# Mutating a minibinder against an LprI-like domain

The target was a lysozyme inhibitor LprI-like N-terminal domain-containing protein from Gammaproteobacteria.

Target sequence: MLPAVLSAGEDRCKDPITTPDINYCAYQEVLAAEEVMDRYLAASRERFAEEPEVVAAIDTAQESWLEYRDKHCGSVYTLWSGGSVRGLMANQCRLDSTEHRTYELWQAFLTFMDSTPPVLPEPKRDSE

Starting binder: NNPLNLKDQLGGKDPDYYSWAALLKMFQLVIKIAEKSIAPDSAAEIIRILQEMIADPSVSEKEKQQAREAIEKLRNR

Co-folded model of the target and the binder:
Amino acid sequence: MLPAVLSAGEDRCKDPITTPDINYCAYQEVLAAEEVMDRYLAASRERFAEEPEVVAAIDTAQESWLEYRDKHCGSVYTLWSGGSVRGLMANQCRLDSTEHRTYELWQAFLTFMDSTPPVLPEPKRDSE
Amino acid sequence: NNPLNLKDQLGGKDPDYYSWAALLKMFQLVIKIAEKSIAPDSAAEIIRILQEMIADPSVSEKEKQQAREAIEKLRNR
Repeated sequence: MLPAVLSAGEDRCKDPITTPDINYCAYQEVLAAEEVMDRYLAASRERFAEEPEVVAAIDTAQESWLEYRDKHCGSVYTLWSGGSVRGLMANQCRLDSTEHRTYELWQAFLTFMDSTPPVLPEPKRDSE
Repeated sequence: NNPLNLKDQLGGKDPDYYSWAALLKMFQLVIKIAEKSIAPDSAAEIIRILQEMIADPSVSEKEKQQAREAIEKLRNR
């Protein structure tokens, strides 16, 4: 869900040619994925609100995951130093990691063992 | 510093500085974002590199198929 990007960013992102436009568009995708992840995190915390030790564990894991993402994608940025695509590669790393984290939250906290529909829909995976 | 030019994408490094997986990911991203704007000589060189990847027996069949799809997109752009 990308409401802040719908009117302006789509035109810049149809056929980006310059390094700033490519980086801007990749960054906008990261921001949108973070909004989705935050929604799934909030839903996870709400579902287990009566169990504060579960919520605390979710929050601690989220903090550690964020530190890991920043360091790992920083290493990707460093690998591509000197290249015009370094921002693209680092932002794609952040996007992929963030989408995978949303799936982890969904799978662990927002599904049921029976036919009850999940609290939120299965999020997209890092393919298609 | 042209993100549509292969030399600039690689930061002046030889392609063998990078792993096959890193090169393939980068090519897939550039094609996805701006395939029509990739210069013809850069597209030809990317195709040559991907053909070398397909010929390398250490590359998985999944990655070889991804490389073939990238070549097809470049040829049909």

All structures and binding outcomes were computed with a model, not measured.

## 1. N1→H

N1→H, in the binder's N-terminal loop, left the prediction essentially unchanged. Asparagine had rested against target S84, whereas histidine only grazed target I17, suggesting that this end of the chain contributed little. The starting design remained the template.

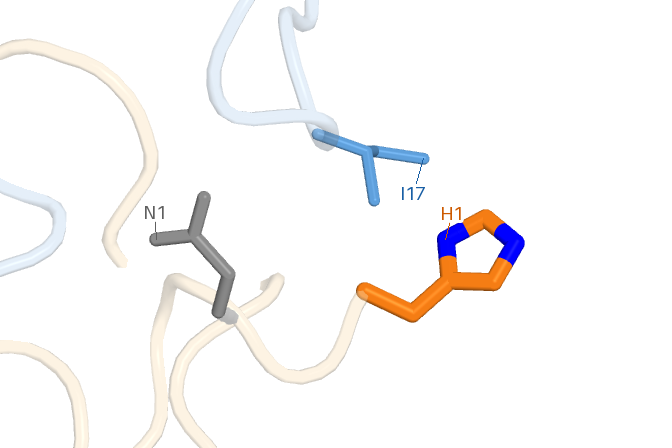
N1→H near target I17, with the old binder overlaid on the new pose, the old side chain gray, the new one orange and the target blue. Throughout, dashed lines are the polar contacts of just the one model drawn; the discussion ignores those that don't recur across predictions.

## 2. V30→L/K32→R/I33→M

The helix 2 mutant V30→L/K32→R/I33→M came out ahead in the prediction and became the template. Binder K32 had lacked a steady partner, but arginine formed a salt bridge with target E29 and a hydrogen bond to Q92. Flexible M33 kept isoleucine's contact with target L88 and exchanged P16 for C25 and A26. Leucine, like valine, only brushed target V85 and L88. No single mutation could be credited from this comparison.

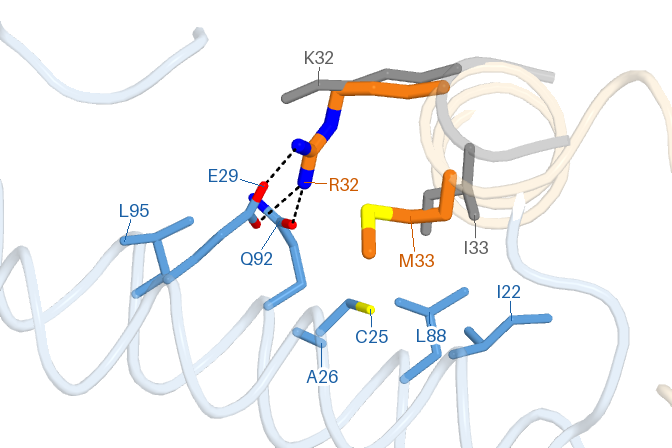
I33→M and K32→R beside target C25, A26, E29, L88 and Q92.

## 3. Y18→M/M33→N/S37→W

With Y18→M/M33→N/S37→W, the modelled interface deteriorated sharply, and the binder could not be placed reliably. In the template, loop residue Y18 had lain against target W80, helical M33 against target C25, A26 and L88, and loop residue S37 against target I17, with a hydrogen bond to the P16 backbone. Losing a ring, making a nonpolar contact polar or adding bulk could each have been responsible.

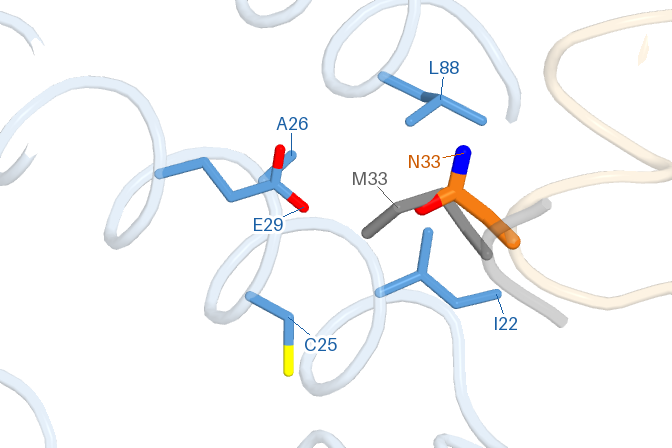
M33→N with target I22, C25, A26, E29 and L88.

## 4. M26→L

M26→L, in helix 2, ranked lower than the template. Both side chains met target W80, V85 and M89, but binder D8 and Q9 lost hydrogen bonds to target S84. Branched leucine may have fitted this hydrophobic patch less comfortably than methionine, shifting the neighbouring helix.

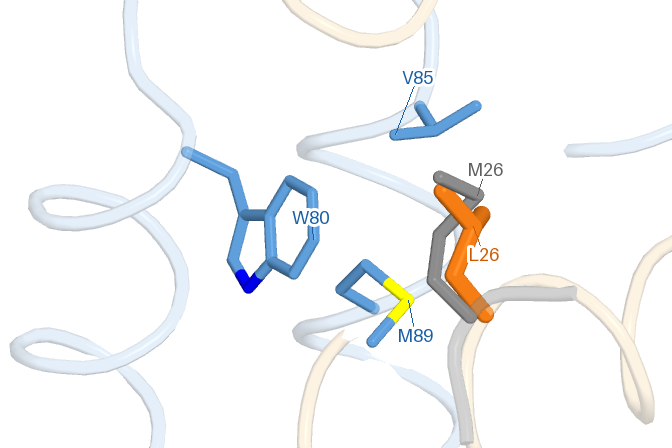
M26→L against target W80, V85 and M89.

## 5. L29→V

Shortening a helix 2 side chain by L29→V was predicted to be advantageous, and the mutant became the template. Valine retained target L88 and Q92 but no longer reached M89 in this model. Elsewhere, binder Y18 gained target L79, while binder A22 drew away from target W80. The smaller residue may have let the helix settle more favorably.

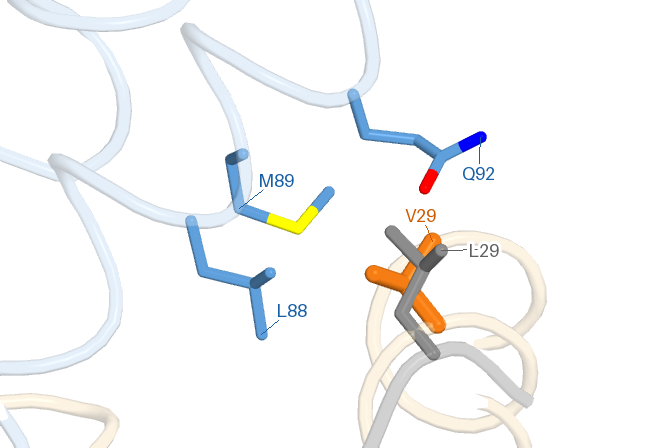
L29→V facing target L88, M89 and Q92.

## 6. Q9→Y

The modelled interface improved with Q9→Y in helix 1, which was carried forward. Tyrosine kept glutamine's packing against target V85 and its backbone hydrogen bond to S84, while giving up a further bond to each. A broad ring beside nonpolar V85 was plausibly worth more than those polar contacts.

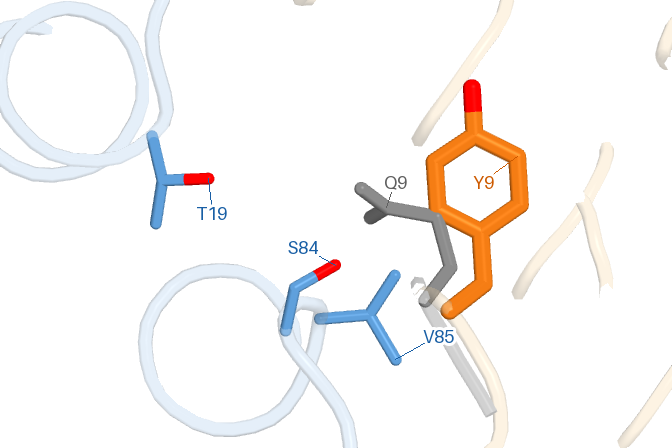
Q9→Y near target T19, S84 and V85.

## 7. Y18→K

Y18→K, in the loop between helices 1 and 2, scored far below the template. Tyrosine had covered target L79 and W80, whereas lysine scarcely reached L79 and lost W80. A thin, charged side chain was probably a poor cover for this hydrophobic surface. Loss of the same ring might also have contributed in mutant 3.

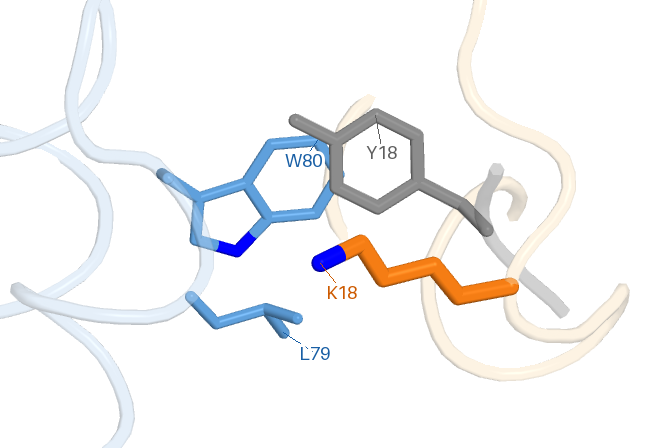
Y18→K beside target L79 and W80.

## 8. R32→K

Reversing one helix 2 mutation with R32→K put the design behind in the prediction. Lysine preserved both the salt bridge to target E29 and the hydrogen bond to Q92, so the local contacts did not explain the decline. Arginine's broader guanidinium group may have engaged both partners more easily. Farther away, binder Y9 lost its backbone bond to target S84.

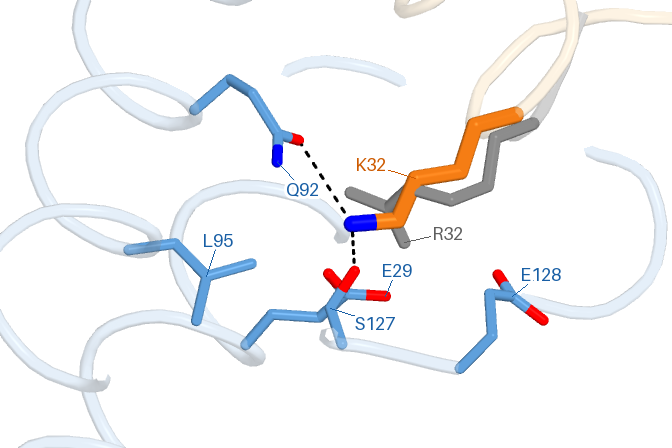
R32→K near target E29, Q92 and L95.

## 9. V29→L

The reversion V29→L ranked lower. Leucine touched target L88, M89 and Q92, as valine did in the current template. However, binder Y9 lost its backbone bond to target S84, and binder Y18 and L30 parted from target L79 and V85, respectively. Together with mutant 5, this suggested that leucine was too bulky here.

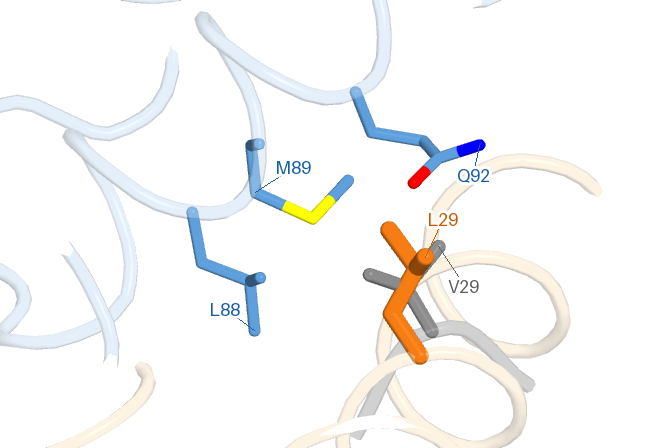
V29→L against target L88, M89 and Q92.

## 10. L10→K/G11→P/K13→R

L10→K/G11→P/K13→R, at the end of helix 1 and in the following loop, was predicted to be severely damaging. Binder L10's packing against target W80 disappeared, as did K13's hydrogen bond to the target S81 backbone. Lysine and proline merely skimmed target G83, and arginine S81. Proline could also have strained a turn suited to glycine, which had made little contact itself, but the three effects were inseparable.

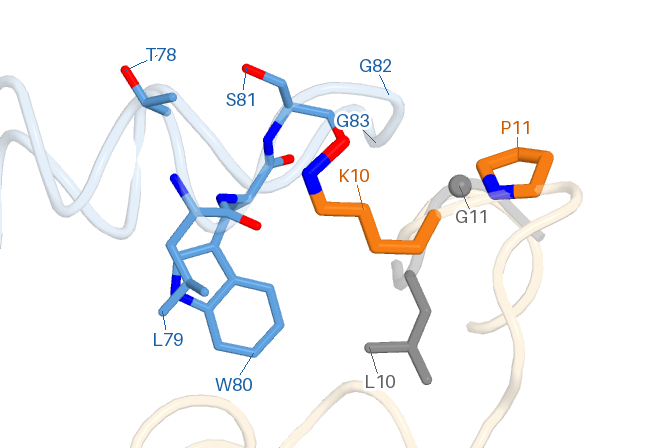
L10→K and G11→P along target residues T78 to G83.

## 11. Y9→H/L10→Y/K36→R

The mutant Y9→H/L10→Y/K36→R came out far behind in the prediction. In helix 1, histidine still met target V85 and hydrogen-bonded to S84, though no longer backbone to backbone. Y10 lost leucine's contact with target W80 and only grazed G83. Loop residue R36 added a salt bridge to lysine's packing on target D15, without rescuing the design. As in mutant 10, losing L10 was a plausible but unproven cause.

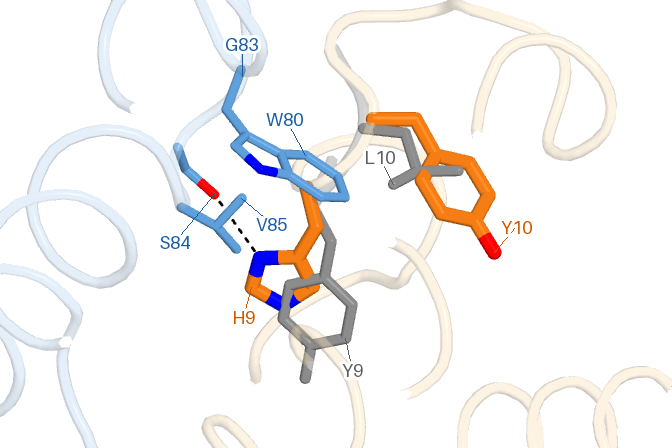
Y9→H and L10→Y near target W80, G83, S84 and V85.

## 12. Y9→M

Y9→M scored below the template. Methionine kept target V85 but lost the backbone bond to S84, and its helix 1 neighbours loosened: D8 lost a bond to target S84, and L10 left target W80. Hydrophobicity alone therefore seemed insufficient, and tyrosine's rigid ring may have helped seat the helix.

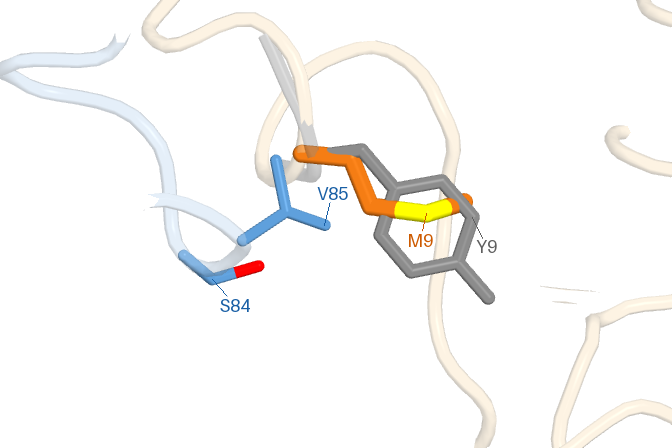
Y9→M beside target S84 and V85.

## 13. Y9→Q/L30→V/M33→I

Restoring three starting residues with Y9→Q/L30→V/M33→I made the modelled interface deteriorate greatly. Glutamine kept target V85 without the S84 backbone bond, and valine barely reached V85, which L30 had come to contact. Isoleucine retained target C25, A26 and L88 but lost E29. Binder L10 also left target W80. Mutant 6 implicated position 9, but the shares of positions 30 and 33 remained unknown.

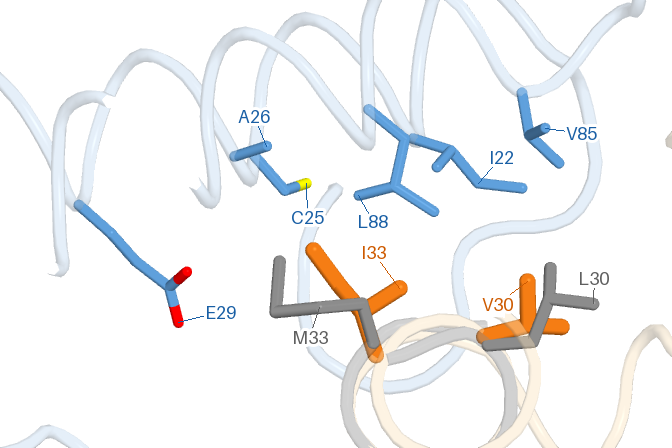
M33→I and L30→V near target C25, A26, E29, V85 and L88.

## 14. N1→Q/Y9→L/V29→L

N1→Q/Y9→L/V29→L ranked lower. Terminal glutamine found no stable partner, where asparagine had only brushed target I17. L9 kept tyrosine's contacts and added a backbone bond to target V85. L29 retained target L88, M89 and Q92, while binder L30 lost target V85 and binder M33 lost target L88. Since V29→L had been unfavorable alone, the effect of leucine at position 9 was unresolved.

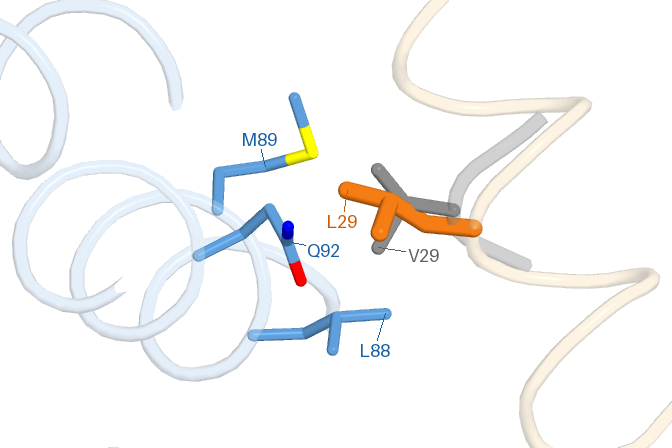
V29→L with target L88, M89 and Q92.

## 15. D16→S/A22→H/E35→P

D16→S/A22→H/E35→P scored above the template and replaced it. In helix 2, alanine had scarcely reached target W80, whereas histidine lay against both L79 and W80. Binder Y18 also gained a hydrogen bond to the target L79 backbone. Loop positions 16 and 35 had no lasting target contact before or after. The added ring was the most evident explanation, although removing two negative charges or stiffening a loop could also have helped.

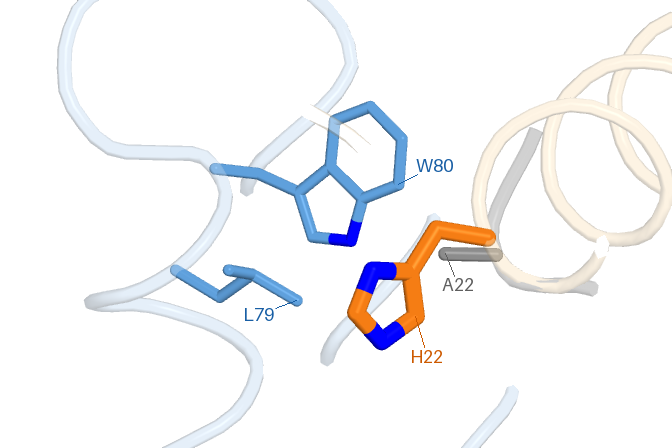
A22→H beside target L79 and W80.

## 16. V29→A

V29→A, in helix 2, was predicted to be tolerated, with no clear gain, so the template stood. Alanine kept target L88 and Q92 but lost M89. Binder K25 picked up target M89 and binder L30 gained target L88, perhaps compensating for the smaller side chain.

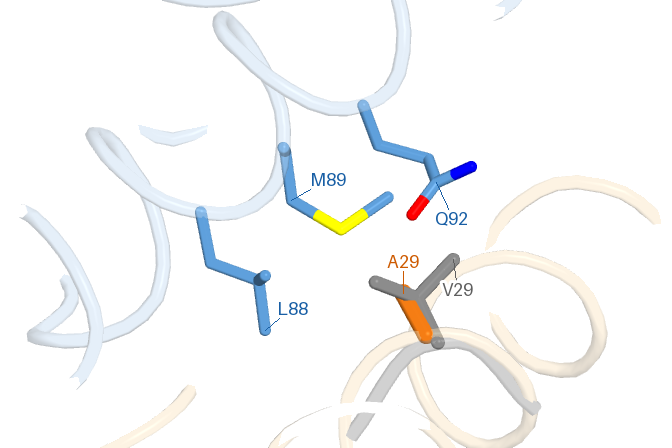
V29→A facing target L88, M89 and Q92.

## The final design and the target's preferences

Mutant 15 was the best design, ranking far above the start with a confidently predicted interface. It carried Q9→Y/D16→S/A22→H/L29→V/V30→L/K32→R/I33→M/E35→P.

Final binder: NNPLNLKDYLGGKDPSYYSWAHLLKMFQVLIRMAPKSIAPDSAAEIIRILQEMIADPSVSEKEKQQAREAIEKLRNR

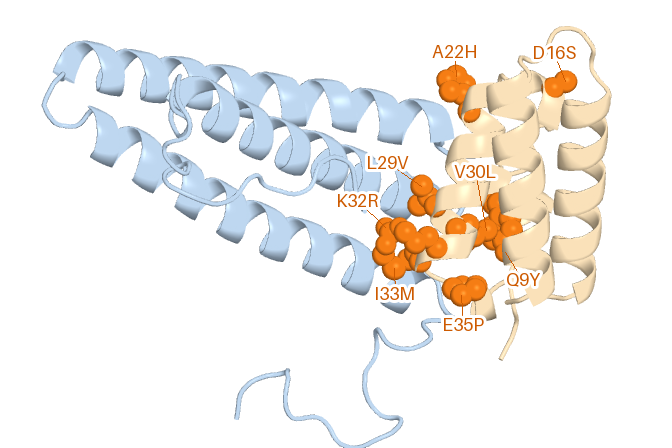
The final complex, with the target pale blue, the binder pale orange and side chains differing from the start shown as orange spheres.

The predictions favored covering target L79, W80, V85 and M89 with rings and nonpolar side chains. Single mutations supported tyrosine at binder positions 9 and 18 and flexible methionine at 26. Binder L10 and H22 also met target W80, and M33 covered target C25, A26 and L88, but these were tested only in combinations. Binder position 29, facing target L88 and Q92, was best kept small, as valine or alanine.

Around this core, the models favored arginine at binder position 32, pairing with target E29 and Q92. The best design also retained hydrogen bonds from binder D8 and Y9 to target S84 and from binder K13 to the target S81 backbone, plus an untested salt bridge between binder K25 and target D96.

The predictions argued against lysine at binder position 18, leucine at 26 or 29, lysine at 32, and glutamine or methionine at 9. Less conclusively, they discouraged disturbing binder L10 and the loop after it.